Client: The target is an acyltransferase from a Phycisphaerae bacterium: MKCGIRVRVRRSVVIDKPWNVEVDDLVMFGDGAIVNAGEKITIGKRTTISQYAMLITVSGTTESGGKLDVRKEIKIEDDCWVASDAVVLPGSVIEEGVVVGARGCVDGRLPRWKICTGEPAVPRGDRVLYGTT

The starting minibinder is: DKKELLVKLAIELANKLSKKVFGSLPSEPVQVYSADDGMDVFAETDNGIKIQIELDKDGKIHIYVFIFQ

Co-folded model of the target and the binder:
Amino acid sequence: MKCGIRVRVRRSVVIDKPWNVEVDDLVMFGDGAIVNAGEKITIGKRTTISQYAMLITVSGTTESGGKLDVRKEIKIEDDCWVASDAVVLPGSVIEEGVVVGARGCVDGRLPRWKICTGEPAVPRGDRVLYGTT
Amino acid sequence: DKKELLVKLAIELANKLSKKVFGSLPSEPVQVYSADDGMDVFAETDNGIKIQIELDKDGKIHIYVFIFQ
Repeated sequence: MKCGIRVRVRRSVVIDKPWNVEVDDLVMFGDGAIVNAGEKITIGKRTTISQYAMLITVSGTTESGGKLDVRKEIKIEDDCWVASDAVVLPGSVIEEGVVVGARGCVDGRLPRWKICTGEPAVPRGDRVLYGTT
Repeated sequence: DKKELLVKLAIELANKLSKKVFGSLPSEPVQVYSADDGMDVFAETDNGIKIQIELDKDGKIHIYVFIFQ
């Protein structure tokens, strides 16, 4: 795994195919996070991948042995917080400063500096300090 | 309103956890942001505590805490 400085990874984190993973400075992976890098995963500076979050680049398990794979890269930009138990699906782009709420399911592109929650995760508000506007 | 109440709870919890885990309050005020509908509130401290308080549609409160020591 290519990584920047002061990257923190808990022992329980599982990284499949770490040669496809690039993390920038000050990235943190919480307990039980799963990084399934069948395709490239890039994670920007100061991004937190919280406990039990899953980053999945290969999806679409086939019924009964036929194969229907979705295989797409994941890009997570700087200053993101992917909260507890969130799932990030193949081809997702999480733009700078996004918060993905706990148990959120990301399938697509999330716009910068938004709070995104739910299944699927969609913008629910701005990541702006409460009481400053 | 529920947003204001959840924000107050998030700040109080972040400060209490900071004292319990690190022995002191955060050096900067707790940073808080909220979804528009007030159903999700997020708090972060400068010493690394991250909290989400979620109010679900059944009226139950869920609290998710991330601390990396």

Consultant: Every structure and effect here comes from a prediction model, with no binding measured.

Client: What do Ser34→Asn and Phe68→Leu do to the binder?

Consultant: They are expected to reduce affinity. Asn34, on strand 1, reaches the target's Tyr130, but the binder's Lys3 leaves it. On strand 4, Phe68 lay against target Arg8, Arg10 and Met28, whereas the smaller leucine retains only Met28. The starting design remains the incumbent.

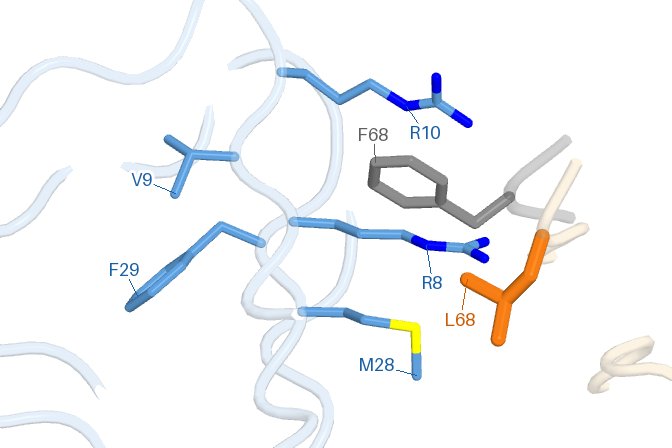
Phe68→Leu near target Arg8, Arg10 and Met28, with the old side chain gray, the new one orange and target residues blue. Only one of the repeated predictions is pictured each time, with dashes for its possible hydrogen bonds; only those that persist from model to model count as bonds in the text.

Client: And Gln31→Ile with Ala35→Glu?

Consultant: This mutant is predicted to be deleterious. Ile31, on strand 1, adds target Tyr130 to its Leu129 contact, and Glu35, in the following loop, hydrogen-bonds to target Thr117. However, binder Val32 and Asp36 stop resting against target Tyr130 and Arg124, respectively, which may outweigh the gains.

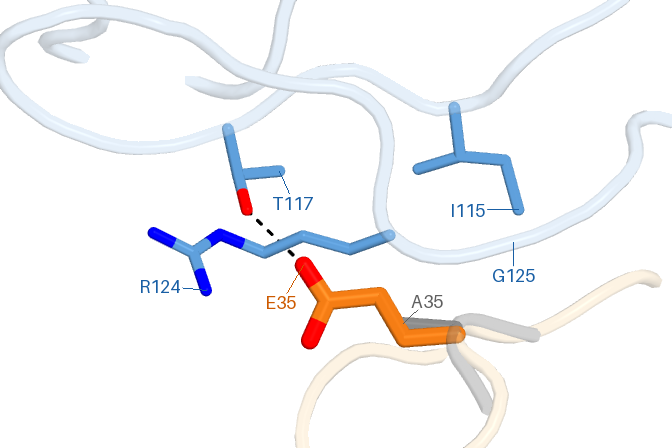
Ala35→Glu beside target Thr117 and Arg124.

Client: What about Tyr33→His, Val65→Ile and Phe68→Tyr?

Consultant: Together they are expected to reduce affinity sharply. Tyr33, on strand 1, covered target Val99 and Ile115 and hydrogen-bonded to Arg127; histidine gives up that greasy patch and the bond, lying along Arg127 to Leu129. On strand 4, Ile65 preserves a backbone bond to target Gln51, and Tyr68 adds a bond to the target's Val9 backbone. No single culprit is established.

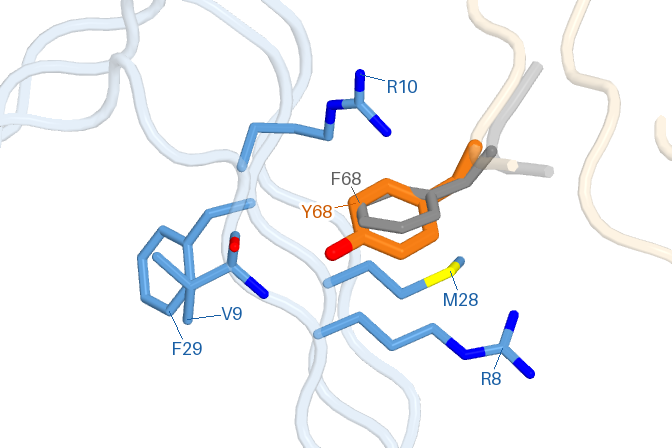
Phe68→Tyr among target Arg8, Val9, Arg10 and Met28.

Client: Suppose Phe68→Tyr comes with Tyr33→Phe and Phe66→Val?

Consultant: The prediction is that this is harmful. Phe33 gains target Trp81 but has no hydroxyl to bond with Arg127. On strand 4, Phe66 spanned target Met28, Thr48 and Ser50, while valine reaches only Ser50. Tyr68 also loses target Arg10, so reduced coverage is a plausible cause.

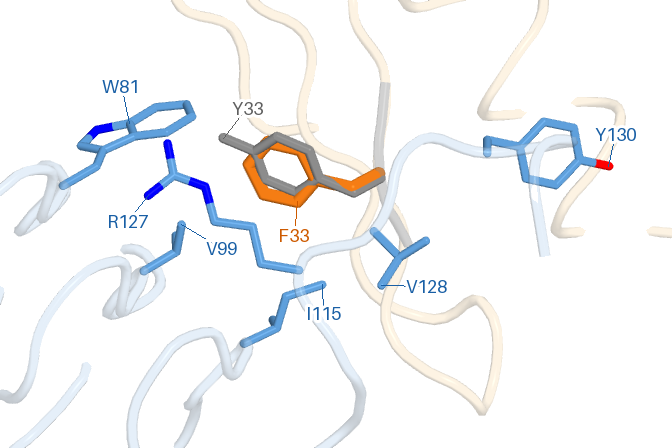
Tyr33→Phe near target Trp81, Val99, Ile115 and Arg127.

Client: How do Phe42→Trp and Gln52→Trp fare?

Consultant: They are predicted to be highly deleterious, and the binder can no longer be placed reliably. Phe42, on strand 2, sat against target Trp81, Val99, Gly101 and Ile115. Gln52, on strand 3, hydrogen-bonded to the target's Ala102 backbone. Tryptophans may be too bulky for this close fit.

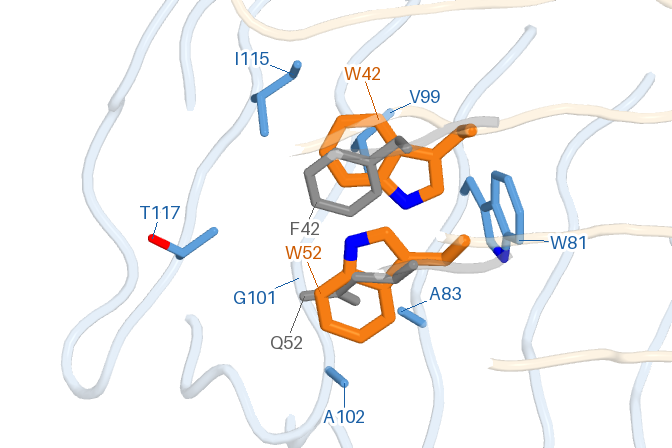
Phe42→Trp and Gln52→Trp by target Trp81, Val99, Gly101 and Ala102.

Client: And Lys50→Arg with Tyr64→Ile?

Consultant: Affinity is expected to fall. Arg50, on strand 3, stays against target Trp81 and turns a contact with Thr48 into a hydrogen bond. On strand 4, however, Ile64 touches only target Ala102, where tyrosine also met Ser84 and bonded to Arg103. The ring's reach may be missed.

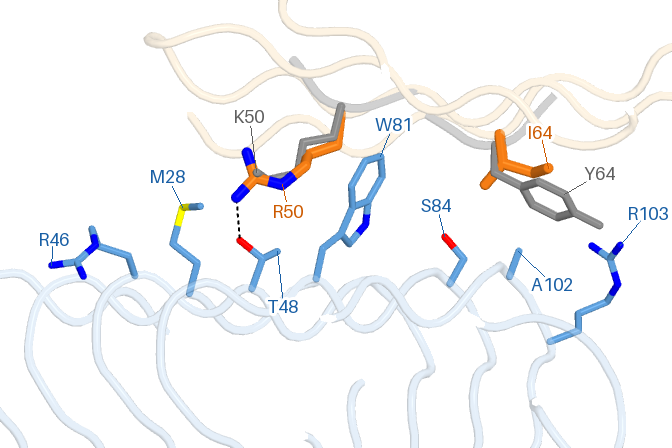
Lys50→Arg and Tyr64→Ile with target Thr48, Trp81, Ala102 and Arg103.

Client: What happens with Ser34→Ala and Ala35→Val?

Consultant: The pair is predicted to be beneficial and becomes the incumbent. Ala34, like serine, only grazes the target. Val35 keeps alanine's contact with target Arg124 and adds Ile115, so its branched, nonpolar side chain may fill that space better.

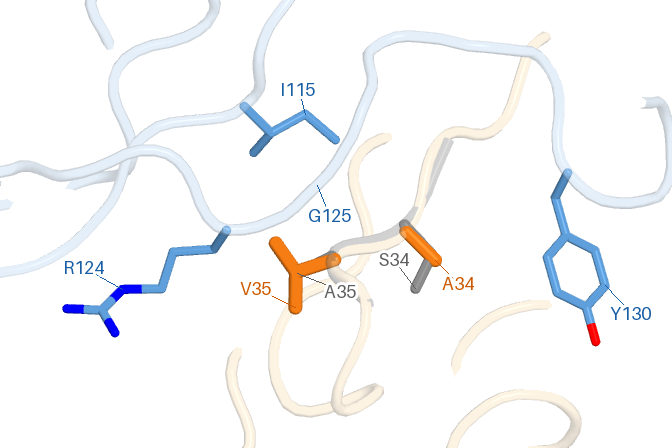
Ala35→Val and Ser34→Ala near target Ile115, Arg124 and Tyr130.

Client: Then Glu28→Arg, Val35→Thr and Phe66→Glu?

Consultant: These are expected to enhance affinity, and all are carried forward. Binder position 28 lies in a loop with no lasting target contact, and Thr35 keeps valine's partners. Glu66 trades the ring's contacts with target Met28 and Thr48 for hydrogen bonds to Ser50 and the Gln51 backbone, which plausibly suits this polar spot. Binder Phe68 meanwhile moves from target Arg8 and Arg10 to Gly30 and Thr48.

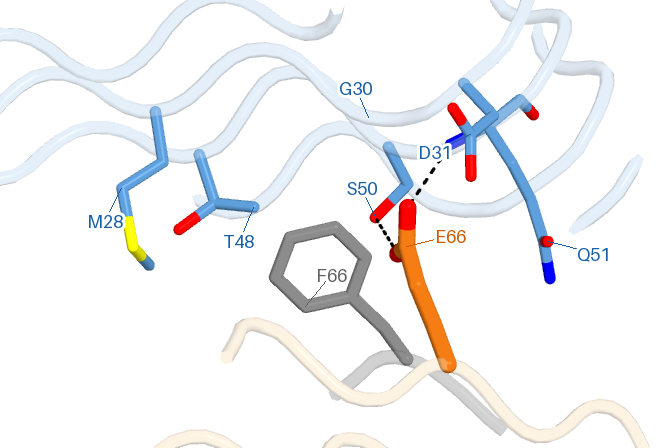
Phe66→Glu near target Thr48, Ser50 and Gln51.

Client: What of Lys20→Glu with Val65→Ile?

Consultant: This mutant is predicted to be helpful, making it the incumbent. Position 20, on the binder's helix, makes no persistent contact with the target, and Ile65 holds the same backbone bond to target Gln51 as valine. The contacts do not explain the gain.

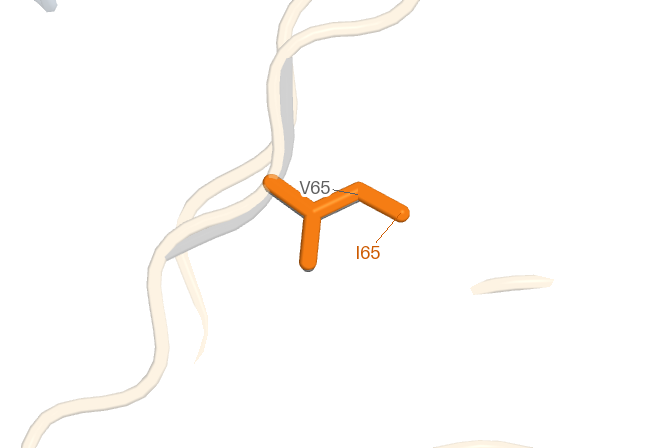
Val65→Ile, with no target residue near enough to draw.

Client: And Gln31→Phe with Tyr33→Phe?

Consultant: They are predicted to be neutral, so the incumbent stands. Phe31 adds target Val128 to Leu129. Tyr33 by now lies along target Arg127, Val128 and Leu129, whereas Phe33 faces Trp81, Val99, Ile115 and Arg127. Either placement of the ring seems workable.

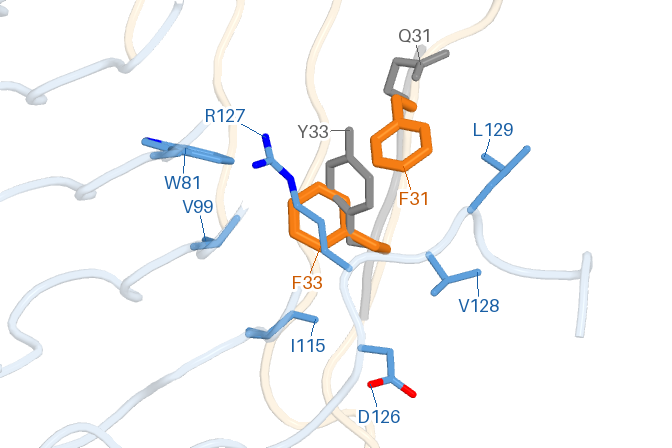
Tyr33→Phe and Gln31→Phe near target Trp81, Ile115, Arg127 and Leu129.

Client: How about Tyr33→Trp, Ala34→Met and Phe42→Trp?

Consultant: A large drop in affinity is expected. Trp33 spreads onto target Trp81, Val99 and Ile115, Met34 reaches Tyr130, and Trp42 adds Thr117. Yet binder Glu44 loses its salt bridge to target Arg127, and binder Thr35 leaves target Ile115. The extra bulk may displace useful neighbors.

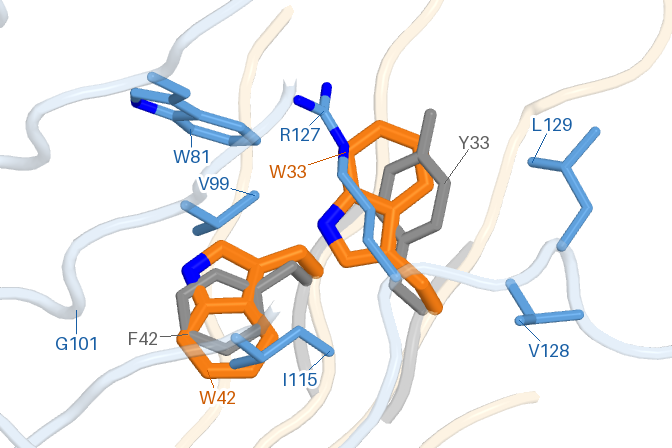
Phe42→Trp and Tyr33→Trp around target Trp81, Val99, Ile115 and Arg127.

Client: And Lys50→Arg with Phe68→Asn?

Consultant: That combination is predicted to be harmful. Arg50 again bonds to target Thr48, but sits near the like-charged Arg127. Small, polar Asn68 keeps target Met28 while losing Gly30 and Thr48. The binder's helix contacts and Val32 backbone bond with target Tyr130 also disappear.

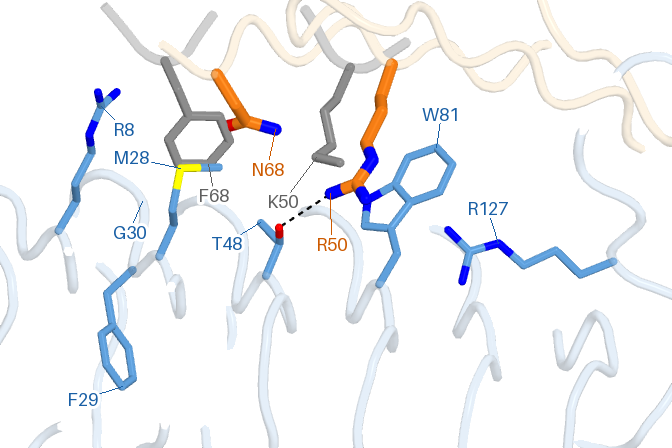
Phe68→Asn and Lys50→Arg near target Met28, Thr48 and Arg127.

Client: What follows from Val7→Pro, Thr35→Lys and Tyr64→Asp?

Consultant: The mutant is predicted to be severely deleterious. Pro7 still touches target Tyr130, but proline tends to disrupt a helix like this one. Lys35 loses target Ile115. Asp64 replaces the ring's contacts with a salt bridge to target Arg103, at the price of approaching the negative Asp85.

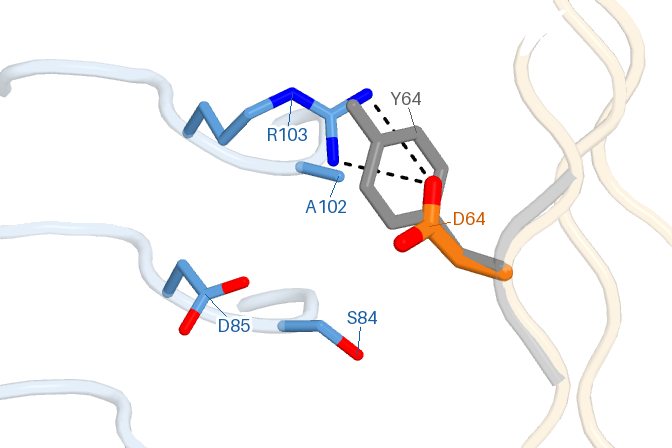
Tyr64→Asp near target Asp85 and Arg103.

Client: And Tyr64→Lys with Ile65→Gln?

Consultant: These are expected to reduce affinity greatly. Lys64 pairs with target Asp85 but abandons Ser84, Ala102 and Arg103. Gln65 keeps the backbone bond to target Gln51, though the binder shifts position. Apparently neither charge at 64 substitutes for the ring, although other replacements accompanied both.

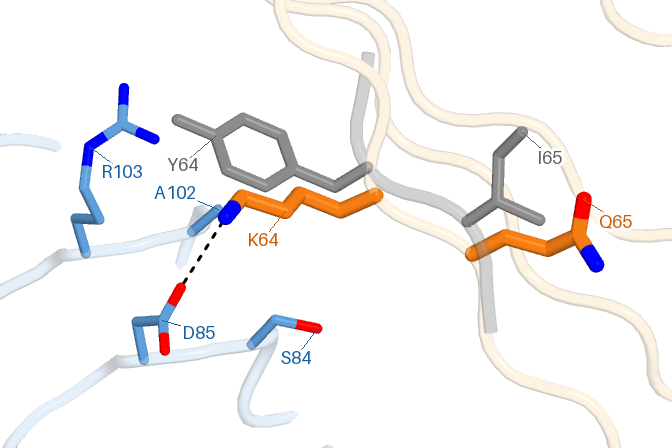
Tyr64→Lys and Ile65→Gln near target Ser84, Asp85 and Arg103.

Client: What do Thr35→Ala, Asp40→Ser and Glu66→Leu give?

Consultant: Lower affinity is expected. Ala35 only brushes target Ile115 and Arg124, and Ser40, on strand 2, loses a faint contact with target Thr117. Leu66 still lies against target Ser50 and Gln51, but its hydrocarbon side chain cannot make glutamate's hydrogen bonds.

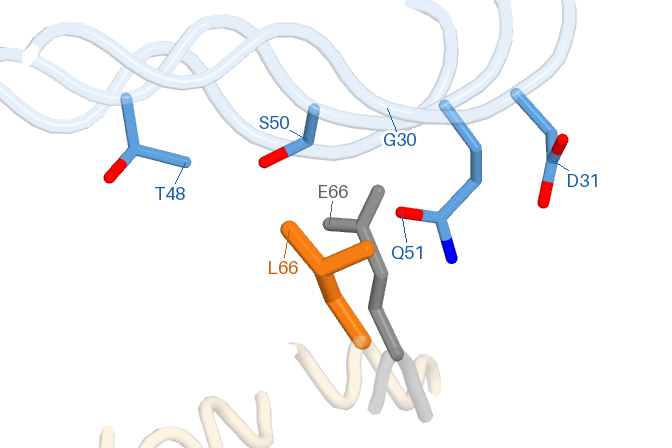
Glu66→Leu beside target Ser50 and Gln51.

Client: And Gln31→Leu with Phe68→Trp?

Consultant: They are predicted to be harmless but no improvement, so they are not kept. Leu31 retains target Leu129, and Trp68 extends onto target Phe29 and Ser50. Binder Glu66 gives up its bond to the target's Gln51 backbone and bonds to Trp81 and the Ser84 backbone. These changes may offset each other.

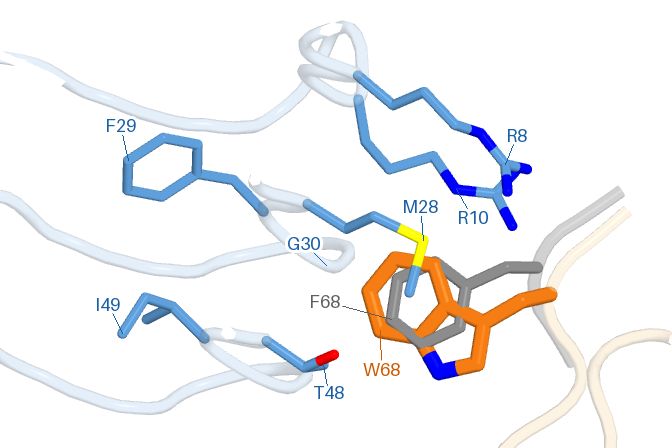
Phe68→Trp over target Met28, Phe29, Gly30 and Thr48.

Client: What about Tyr33→Lys, Gln52→Glu and Glu66→Asp?

Consultant: They are predicted to be very harmful, leaving no trustworthy model of the complex. Chemically, Lys33 puts a positive charge where the ring met target Arg127, Glu52 cannot normally donate a bond to the target's Ala102 backbone, and Asp66 has less reach toward target Ser50 and Gln51. Any of these could contribute.

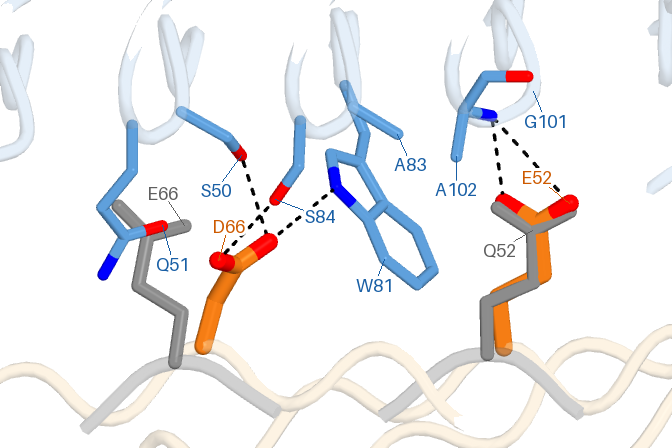
Glu66→Asp and Gln52→Glu near target Ser50, Gln51 and Ala102.

Client: And Lys50→Ala with Gln52→Asp?

Consultant: This mutant is expected to reduce affinity. Ala50 keeps target Trp81 but loses Thr48. Asp52 still bonds to the target's Ala102 backbone, yet no longer fits against Gly101 and Ala102. Both shorter side chains probably leave gaps.

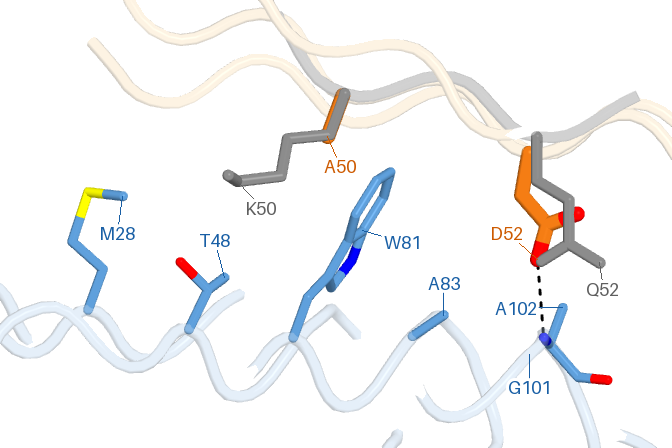
Gln52→Asp and Lys50→Ala near target Thr48, Trp81, Gly101 and Ala102.

Client: How do Tyr33→Asp and Gln69→Leu come out?

Consultant: The prediction is that they are strongly deleterious. Asp33 bonds to the target's Val128 backbone but loses Leu129. Leu69, at the binder's tip, turns a glancing contact with target Arg8 into a backbone bond. Binder Lys3 and Gln52 leave target Tyr130 and Gly101, respectively. The new bonds seemingly cannot compensate for the lost ring and contacts.

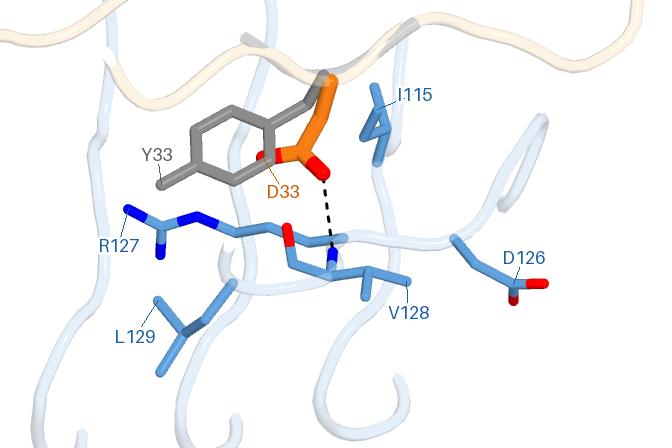
Tyr33→Asp alongside target Arg127, Val128 and Leu129.

Client: Which design is best overall?

Consultant: The incumbent carrying Lys20→Glu, Glu28→Arg, Ser34→Ala, Ala35→Thr, Val65→Ile and Phe66→Glu. Its interface is confidently modelled, and it is expected to enhance affinity greatly over the start.

Its sequence is: DKKELLVKLAIELANKLSKEVFGSLPSRPVQVYATDDGMDVFAETDNGIKIQIELDKDGKIHIYIEIFQ

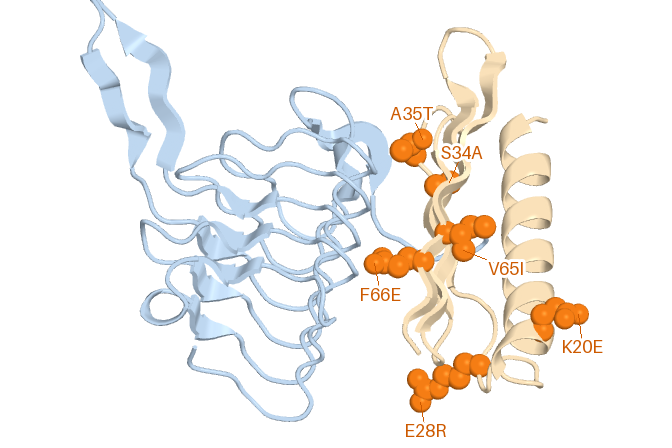
The final complex, with the target pale blue, the binder pale orange and side chains that differ from the start as orange spheres.

Client: So what does this target want from a binder?

Consultant: The predictions favor aromatic rings at several binder positions: tyrosine or phenylalanine at 33 near target Arg127, phenylalanine at 42 against target Trp81, Val99 and Ile115, tyrosine at 64 by target Ala102 and Arg103, and phenylalanine or tryptophan at 68 over target Met28.

They also favor valine or threonine at binder position 35 by target Ile115, lysine at 50 along target Trp81, glutamine at 52 against target Ala102, and glutamate at 66 bonding to target Ser50 and Gln51. The best design preserves backbone bonds from binder Val32, Asp36 and Ile65 to target Tyr130, Arg124 and Gln51, along with the binder's Glu44 salt bridge to target Arg127 and its helix contacts with target Tyr130.

They disfavor charges at binder positions 33, 35 and 64, tryptophan at 33, 42 and 52, small side chains at 68, and proline in the helix. Since every mutant combined replacements, each preference is an inference.